Designing a minibinder for a YbjN domain-containing protein from Fodinicola

Target sequence: MRVDPLEARPVTLGRVRQSLDRLGHGAQVDGARRLLIPGERATLWFTLSGGGPLDREPAMLSAHVVAHSHVPMSWEARALTAANEWNNTRRLLRCFVGAPSADLALPLTADMYVPLGPGVHDALLDELMESVAVSAQAWVDWLHDDAMLI

Starting binder: MRTEEEAIARLRKVLLDYAEHMKEEQRKAEEEYREAVRQGRPPDYYDYYYWRNNYFYYFFFLFRLLF

Computed backbone of the complex, before any changes:
Amino acid sequence: MRVDPLEARPVTLGRVRQSLDRLGHGAQVDGARRLLIPGERATLWFTLSGGGPLDREPAMLSAHVVAHSHVPMSWEARALTAANEWNNTRRLLRCFVGAPSADLALPLTADMYVPLGPGVHDALLDELMESVAVSAQAWVDWLHDDAMLI
Amino acid sequence: MRTEEEAIARLRKVLLDYAEHMKEEQRKAEEEYREAVRQGRPPDYYDYYYWRNNYFYYFFFLFRLLF
Repeated sequence: MRVDPLEARPVTLGRVRQSLDRLGHGAQVDGARRLLIPGERATLWFTLSGGGPLDREPAMLSAHVVAHSHVPMSWEARALTAANEWNNTRRLLRCFVGAPSADLALPLTADMYVPLGPGVHDALLDELMESVAVSAQAWVDWLHDDAMLI
Repeated sequence: MRTEEEAIARLRKVLLDYAEHMKEEQRKAEEEYREAVRQGRPPDYYDYYYWRNNYFYYFFFLFRLLF
């Protein structure tokens, strides 16, 4: 088998896992379509839709981060202001204050969506995965250290 | 420890380098197509479409990421 390092290949969840492994991010398989990277204050996960041999839709990689702590409802304005600040100053992940739970607690999440078309080469995949992981860590650190929401 | 800005800069560089590679591969596929037609051989439509589709998706992806 010949591998051209510049040849774009279809993205599969297996390739995403291999990329995360090369980068040292121990990913856990969770169900058929999800890879989890648990952290201290947040969990990052990836899903992949489309792009299969019978799919007409191009591959879409989704990255999601959920903070482990919720924000009390009384802090809603503070959380929304922080989310707006993050979104105005950062490029990759978008921050959201989720709908209140039955306990009137607000989840904090971030996500991004990346269309990967017919495929990417390994160097692009690796740099994309590293960029997401770095941004996820920056997001949770910022929530804790600067926004003081968690 | 890499900052988010450093990570974005590295991603941009990889995307731009690959876009140049894909432009060159598309040019080569077009030349091979024309040569096959000139010689009366069937052209390789699949090679031509492969690089054009990759070029389209990478430019769309790059545009979305940078804006």

All structures and binding effects here are computed predictions, and none is an experimental result.

Problem: The starting binder is the first template. Its Leu11, in helix 1, packs against target Glu127 and Leu128, and its Tyr50, in helix 2, hydrogen-bonds to the backbone of target Ala8. What does Leu11Asn/Tyr50Asn do?

Solution: Predicted affinity falls sharply, and no reliable pose emerges. Small, polar asparagine is probably a poor substitute for leucine against a hydrophobic patch, though either change could be responsible.

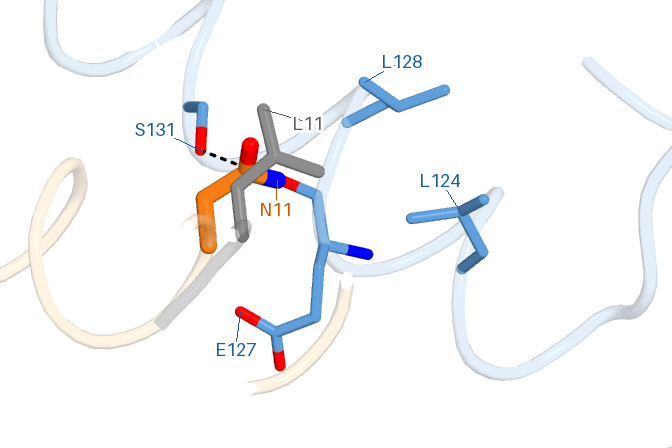
Leu11Asn by target Glu127 and Leu128, with the old side chain gray, the new orange and target residues blue. Throughout, dashed lines are the polar contacts of just the one model drawn; some don't hold up in repeat predictions, and the text doesn't count them.

Problem: Binder Tyr18, in helix 1, hydrogen-bonds to the backbone of target Leu6 and Ala8 and touches His121. Binder Trp51 has no steady contact. How does Tyr18Asn/Trp51Tyr fare?

Solution: Predicted affinity stays about level. The pose shifts, with Asn18 packing against target Leu124 and Tyr51 against Pro118, perhaps offsetting the lost hydrogen bonds.

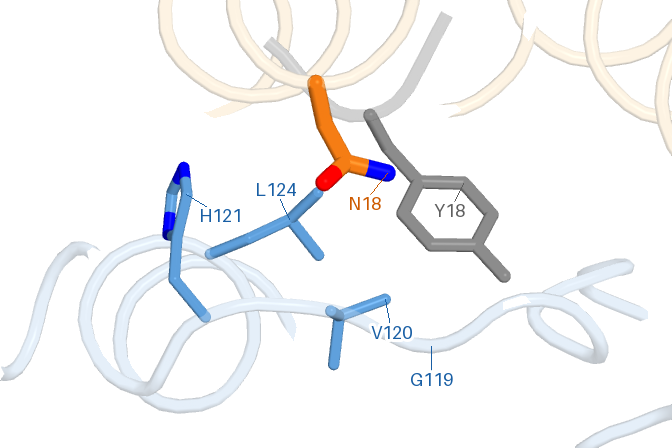
Tyr18Asn by target His121 and Leu124, with the old binder overlaid on the new pose.

Problem: Binder Leu15 grazes target Leu124, while binder Tyr58, in helix 2, packs against Val120 and Leu124 and hydrogen-bonds to the Gly119 backbone. What follows from Leu15Gly/Tyr58Ile?

Solution: There is little change in predicted affinity. Both new residues only brush the target, but binder Tyr18 now packs against target Leu124, which may compensate.

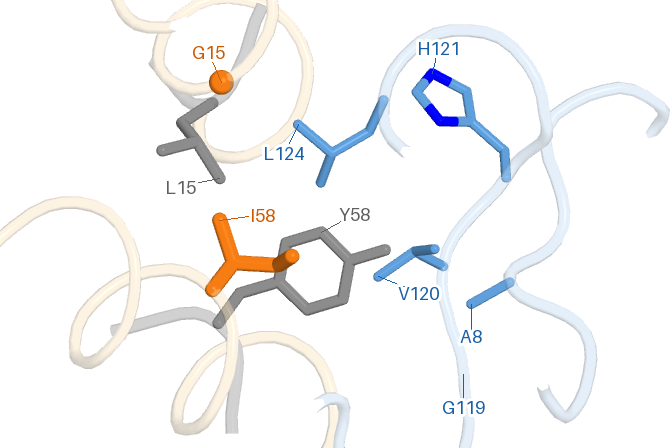
Leu15Gly/Tyr58Ile by target Gly119, Val120 and Leu124.

Problem: In binder helix 1, Glu4 forms a salt bridge with target Arg90 and a hydrogen bond with Ser135, and Arg12 sits near the like-charged target Arg91. What about Glu4Pro/Arg12Glu?

Solution: Predicted affinity holds steady. Pro4 packs against target Val134, Ser135 and Ala138, and Glu12 pairs with Arg91. One salt bridge replaces another, so the effects may cancel.

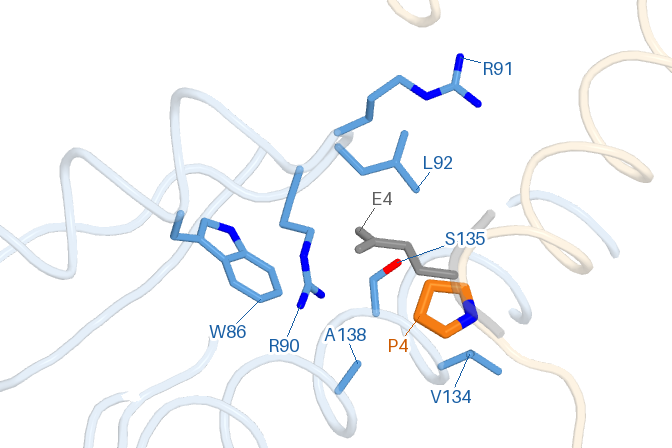
Glu4Pro by target Arg90, Val134, Ser135 and Ala138.

Problem: Binder Val14, in helix 1, rests on target Ala123, Leu124 and Glu127. Binder Leu66, late in helix 2, makes a backbone hydrogen bond to target Arg91. What does Val14Leu/Leu66Gln bring?

Solution: It brings a steep fall in predicted affinity and no trustworthy pose. Glutamine might disturb the binder's own hydrophobic packing, but this round cannot separate the changes.

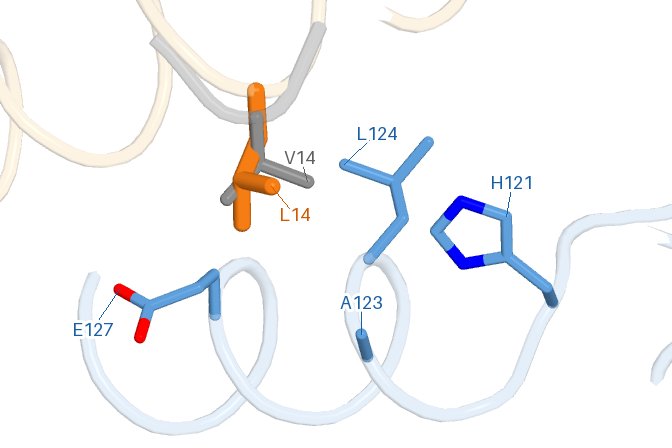
Val14Leu by target Ala123, Leu124 and Glu127.

Problem: Binder Leu11 lies against target Glu127 and Leu128, and binder Tyr57 against the loop residues Gly117 and Pro118. What happens with Leu11Gly/Tyr57Met?

Solution: Predicted affinity falls a long way, with no dependable pose. Glycine removes the packing side chain and tends to weaken helices. The earlier result with Asn11 also casts suspicion on this position, although losing the Tyr57 ring may contribute.

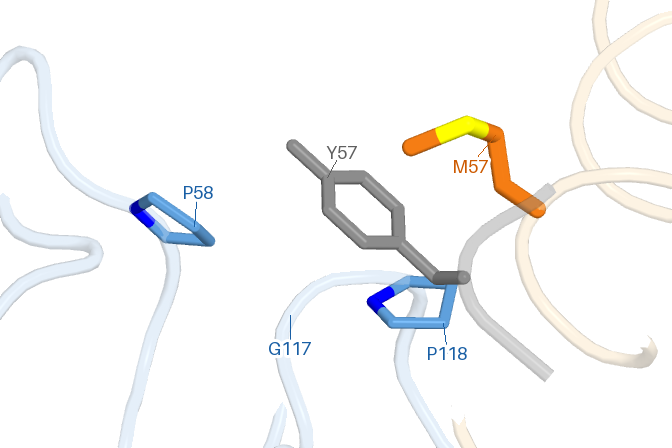
Tyr57Met by target Pro58, Gly117 and Pro118.

Problem: Binder Tyr58 hydrogen-bonds to the backbone of target Gly119, and binder Leu65, late in helix 2, just reaches target Arg91. Where does Tyr58Phe/Leu65Ile lead?

Solution: Predicted affinity hardly moves. Phe58 packs against target Pro118, and Ile65 brushes Arg91, Leu92 and Met112. As with Ile58, the tyrosine hydroxyl appears dispensable.

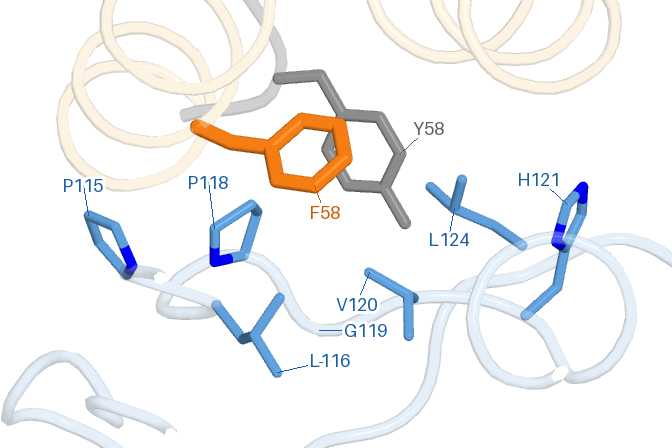
Tyr58Phe by target Pro118, Gly119 and Leu124.

Problem: Binder Thr3, in the opening loop, skims target Val134, and binder Arg10, in helix 1, forms a salt bridge with target Glu127. How does Thr3Ile/Arg10Lys compare?

Solution: Predicted affinity falls. Ile3 still skims Val134, while Lys10 touches Glu127 without the salt bridge. Binder Arg2 and Glu4 lose their bridges too. Arginine's longer reach and forked tip may suit Glu127 better than lysine does.

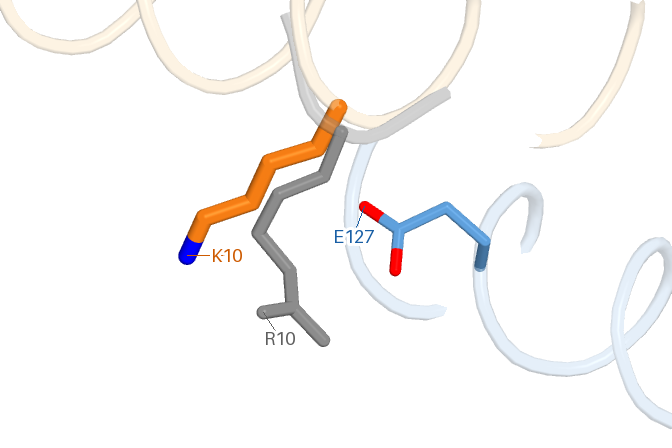
Arg10Lys by target Glu127.

Problem: Binder Val14 packs against target Ala123, Leu124 and Glu127, and binder Tyr18 bonds to the backbone of target Leu6 and Ala8. What comes of Val14Leu/Tyr18Arg?

Solution: Predicted affinity rises sharply, and this design becomes the template. The pose shifts. Leu14 keeps valine's partners, while Arg18 packs against target Leu124 and hydrogen-bonds to the Pro118 and Gly119 backbone. Binder Glu4 trades target Ser135 for the backbone of Arg91 and Leu92.

Leucine may fill the space better, and arginine is well suited to bonding with a loop's backbone carbonyls, but neither can take the credit alone. Since Leu14 is tolerated here, Gln66 looks the likelier cause of the earlier fall with Val14Leu/Leu66Gln.

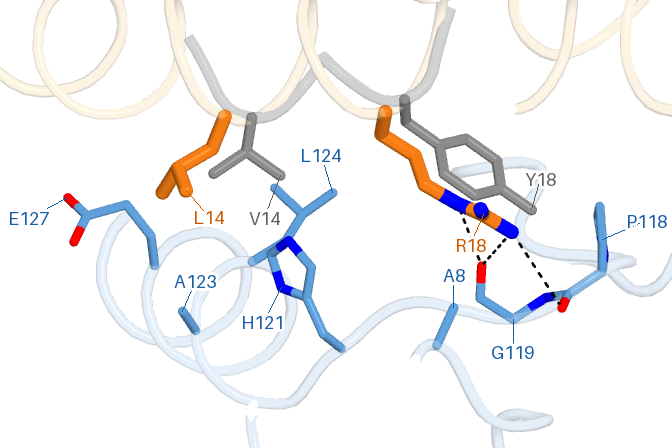
Val14Leu/Tyr18Arg by target Pro118, Gly119 and Leu124, with the old binder overlaid on the new pose.

Problem: Binder Arg2, in the opening loop, forms a salt bridge with target Glu130, and binder Tyr46 grazes target Pro53. What is the effect of Arg2His/Tyr46Gln?

Solution: The pair lowers predicted affinity. Neither new residue keeps a steady contact. Histidine, shorter and mostly uncharged, probably cannot replace the salt bridge.

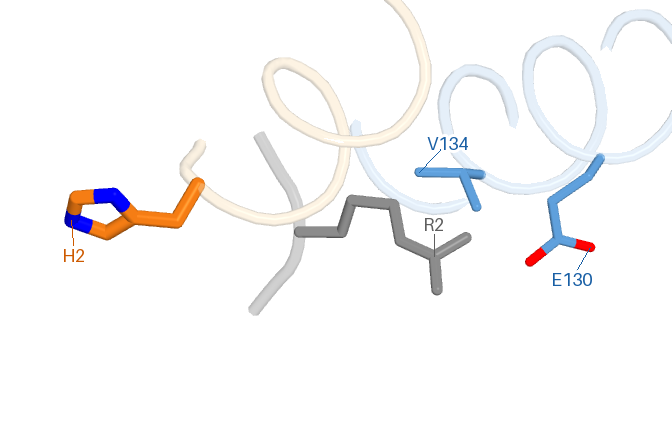
Arg2His by target Glu130 and Val134.

Problem: Binder Asn54, in helix 2, sits against target Gly117 and Pro118, and the binder's terminal Phe67 lightly touches target Arg91. How does Asn54Met/Phe67Ile perform?

Solution: Predicted affinity falls heavily. Both new residues keep the old partners, so their own contacts do not explain it. Elsewhere, binder Arg18 loses its bond to target Pro118, and binder Arg12 nears the like-charged Arg91.

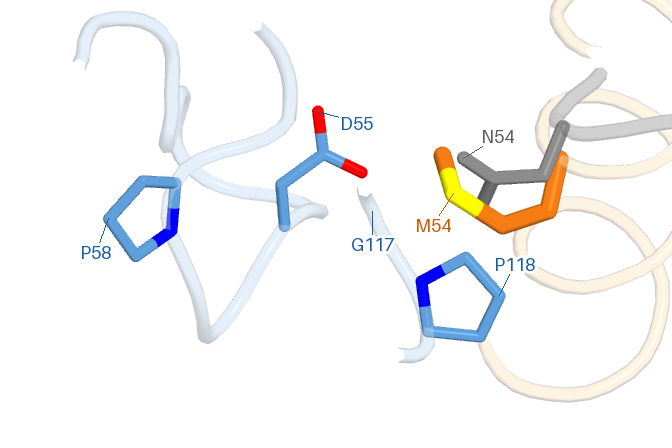
Asn54Met by target Gly117 and Pro118.

Problem: Binder Arg2 pairs with target Glu130, and binder Glu4 nestles against target Arg90, Arg91 and Leu92, with hydrogen bonds to the loop's backbone. What does Arg2Lys/Glu4Lys do?

Solution: A large fall in predicted affinity follows. Lys2 has no steady contact, and Lys4 places a positive charge beside target Arg90. Repulsion and the lost bonds probably both count.

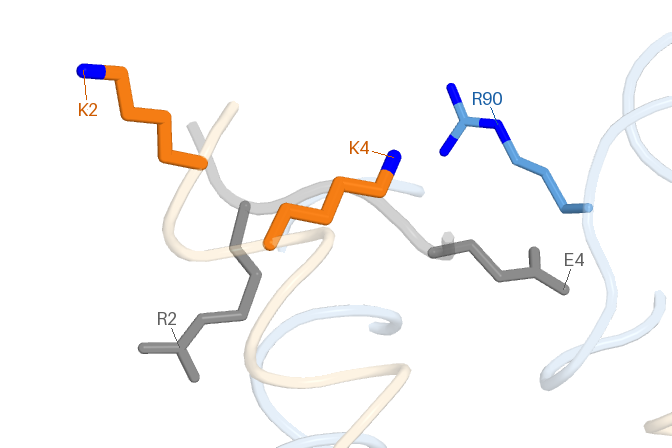
Arg2Lys/Glu4Lys with target Arg90, the old binder overlaid on the new pose.

Problem: In binder helix 1, Arg10 forms a salt bridge with target Glu127, and Met22 packs against target Pro118. What about Arg10Met/Met22Leu?

Solution: Predicted affinity falls. Both positions keep their packing, but uncharged Met10 cannot form the salt bridge. As with Lys10, touching Glu127 seems not to be enough.

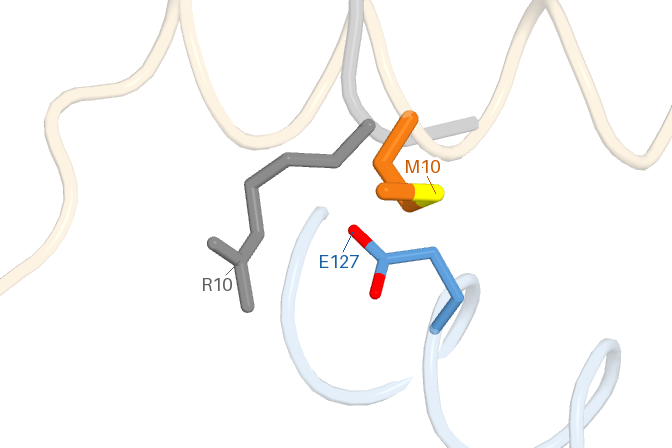
Arg10Met by target Glu127.

Problem: Binder Glu32, in helix 1, has no steady target contact. Binder Leu65 packs against target Arg91 and Leu92 and makes a backbone hydrogen bond to Arg91. What results from Glu32Arg/Leu65Val?

Solution: Predicted affinity rises, making this the new template. Arg32 also has no steady contact, and Val65 keeps the backbone bond and the packing against Leu92. Binder Ile8 now reaches target Leu92, and binder Arg18 reaches Leu116. The smaller valine may let the helices settle, but an indirect effect of Arg32 is also possible.

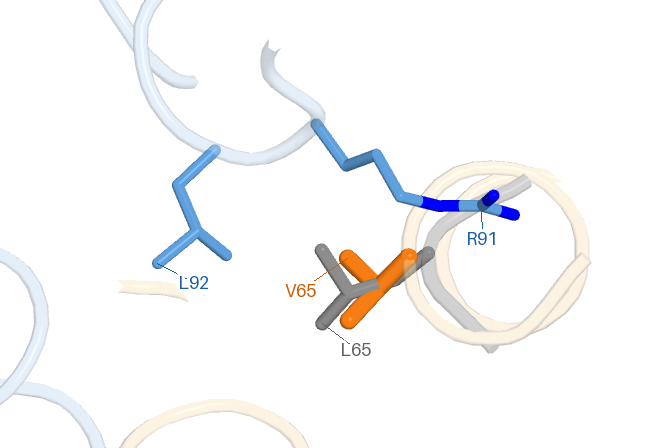
Leu65Val by target Arg91 and Leu92.

Problem: Binder Arg10 pairs with target Glu127, while binder Val65 packs against target Leu92 and bonds through its backbone to Arg91. How does Arg10Gln/Val65Asn turn out?

Solution: Down goes predicted affinity, by a wide margin. The pose shifts, Gln10 touches Glu127 without a salt bridge, and Asn65 only brushes Arg91 and Leu92. Losing a charge pair and a hydrophobic contact together is the likely cost.

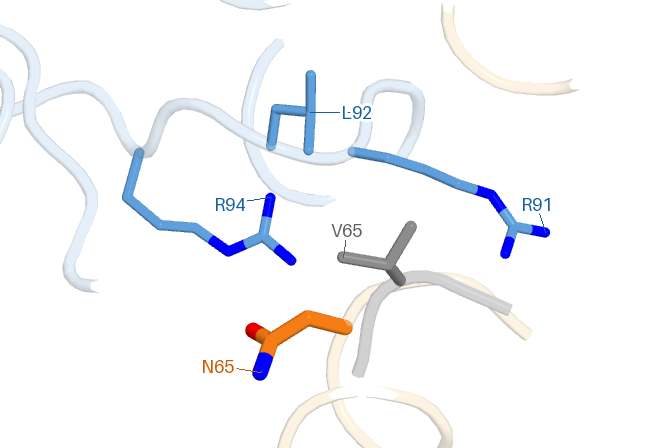
Val65Asn by target Arg91, Leu92 and Arg94.

Problem: Binder Glu4 packs against target Arg90 and Leu92 and hydrogen-bonds to the Arg91 backbone. Binder Tyr58 now only skims target Pro115. What follows from Glu4Leu/Tyr58Phe?

Solution: Predicted affinity falls. Phe58 still skims Pro115, and Leu4 packs against target Arg91, Val134 and Ser135 without the hydrogen bond. Binder Arg64 and Phe67 also lose their bonds to Arg91. Phe58 was tolerated earlier, which points tentatively to Leu4. Pro4 was tolerated too, but in a different template and with Glu12 supplying another acid.

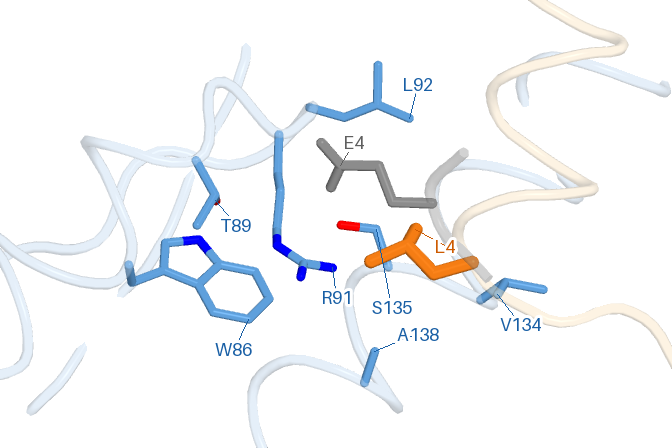
Glu4Leu by target Arg91, Val134 and Ser135.

Problem: Binder Leu11 packs against target Glu127 and Leu128, and binder Phe63, in helix 2, grazes target Arg91. What does Leu11Trp/Phe63Ser give?

Solution: The fall in predicted affinity is large. Trp11 keeps leucine's partners, reaches target Leu92 and hydrogen-bonds to Ser131, while Ser63 has no steady contact. However, binder Leu14, Arg18 and Asn54 lose packing. The bulky ring may push its neighbors away, or the binder's fold may depend on Phe63.

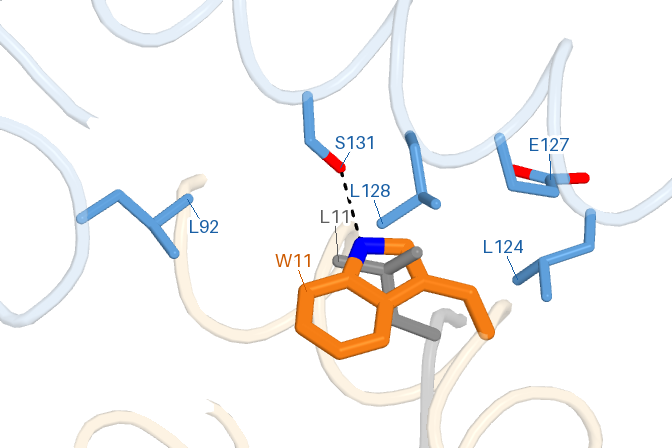
Leu11Trp by target Leu92, Glu127, Leu128 and Ser131.

The best design carries Val14Leu/Tyr18Arg/Glu32Arg/Leu65Val. Its predicted affinity is far above that of the starting binder, and its interface is modelled with confidence.

Final binder: MRTEEEAIARLRKLLLDRAEHMKEEQRKAEERYREAVRQGRPPDYYDYYYWRNNYFYYFFFLFRVLF

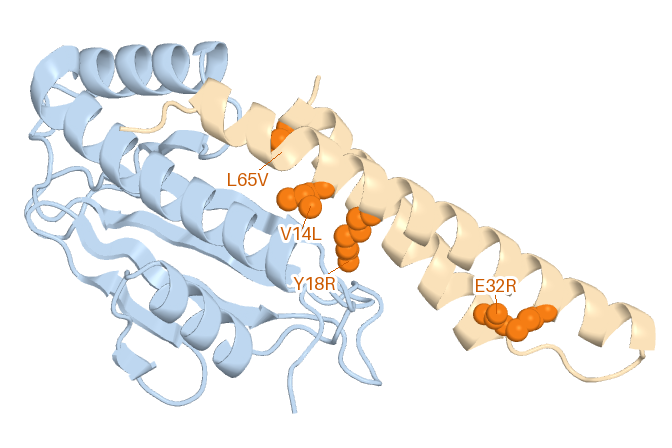
The final complex, with the target pale blue, the binder pale orange and changed side chains as orange spheres.

Because the changes came in pairs, what this target wants remains an inference. Along the target helix from Ala123 to Ser131, the predictions favor leucine at binder positions 11 and 14 for packing, with Arg10 and Arg2 reaching the acidic side chains of Glu127 and Glu130. At the target's Gly117 to Gly119 loop, they favor Arg18 bonding to the backbone, with binder Met22, Tyr50, Trp51 and Asn54 around Pro118. Binder Tyr57 and Phe61 add aromatic packing against target Pro115.

The target's Arg90 to Leu92 loop appears to suit an acid at binder position 4, hydrophobic Ile8 and Val65 against Leu92, and backbone hydrogen bonds from the binder's tail. Position 58 tolerates more variety. The predictions argue against replacing Arg2 or Arg10, even with lysine, and against a positive charge at position 4. They also disfavor a tiny, polar or very bulky residue at position 11, and polar side chains at positions 65 and 66.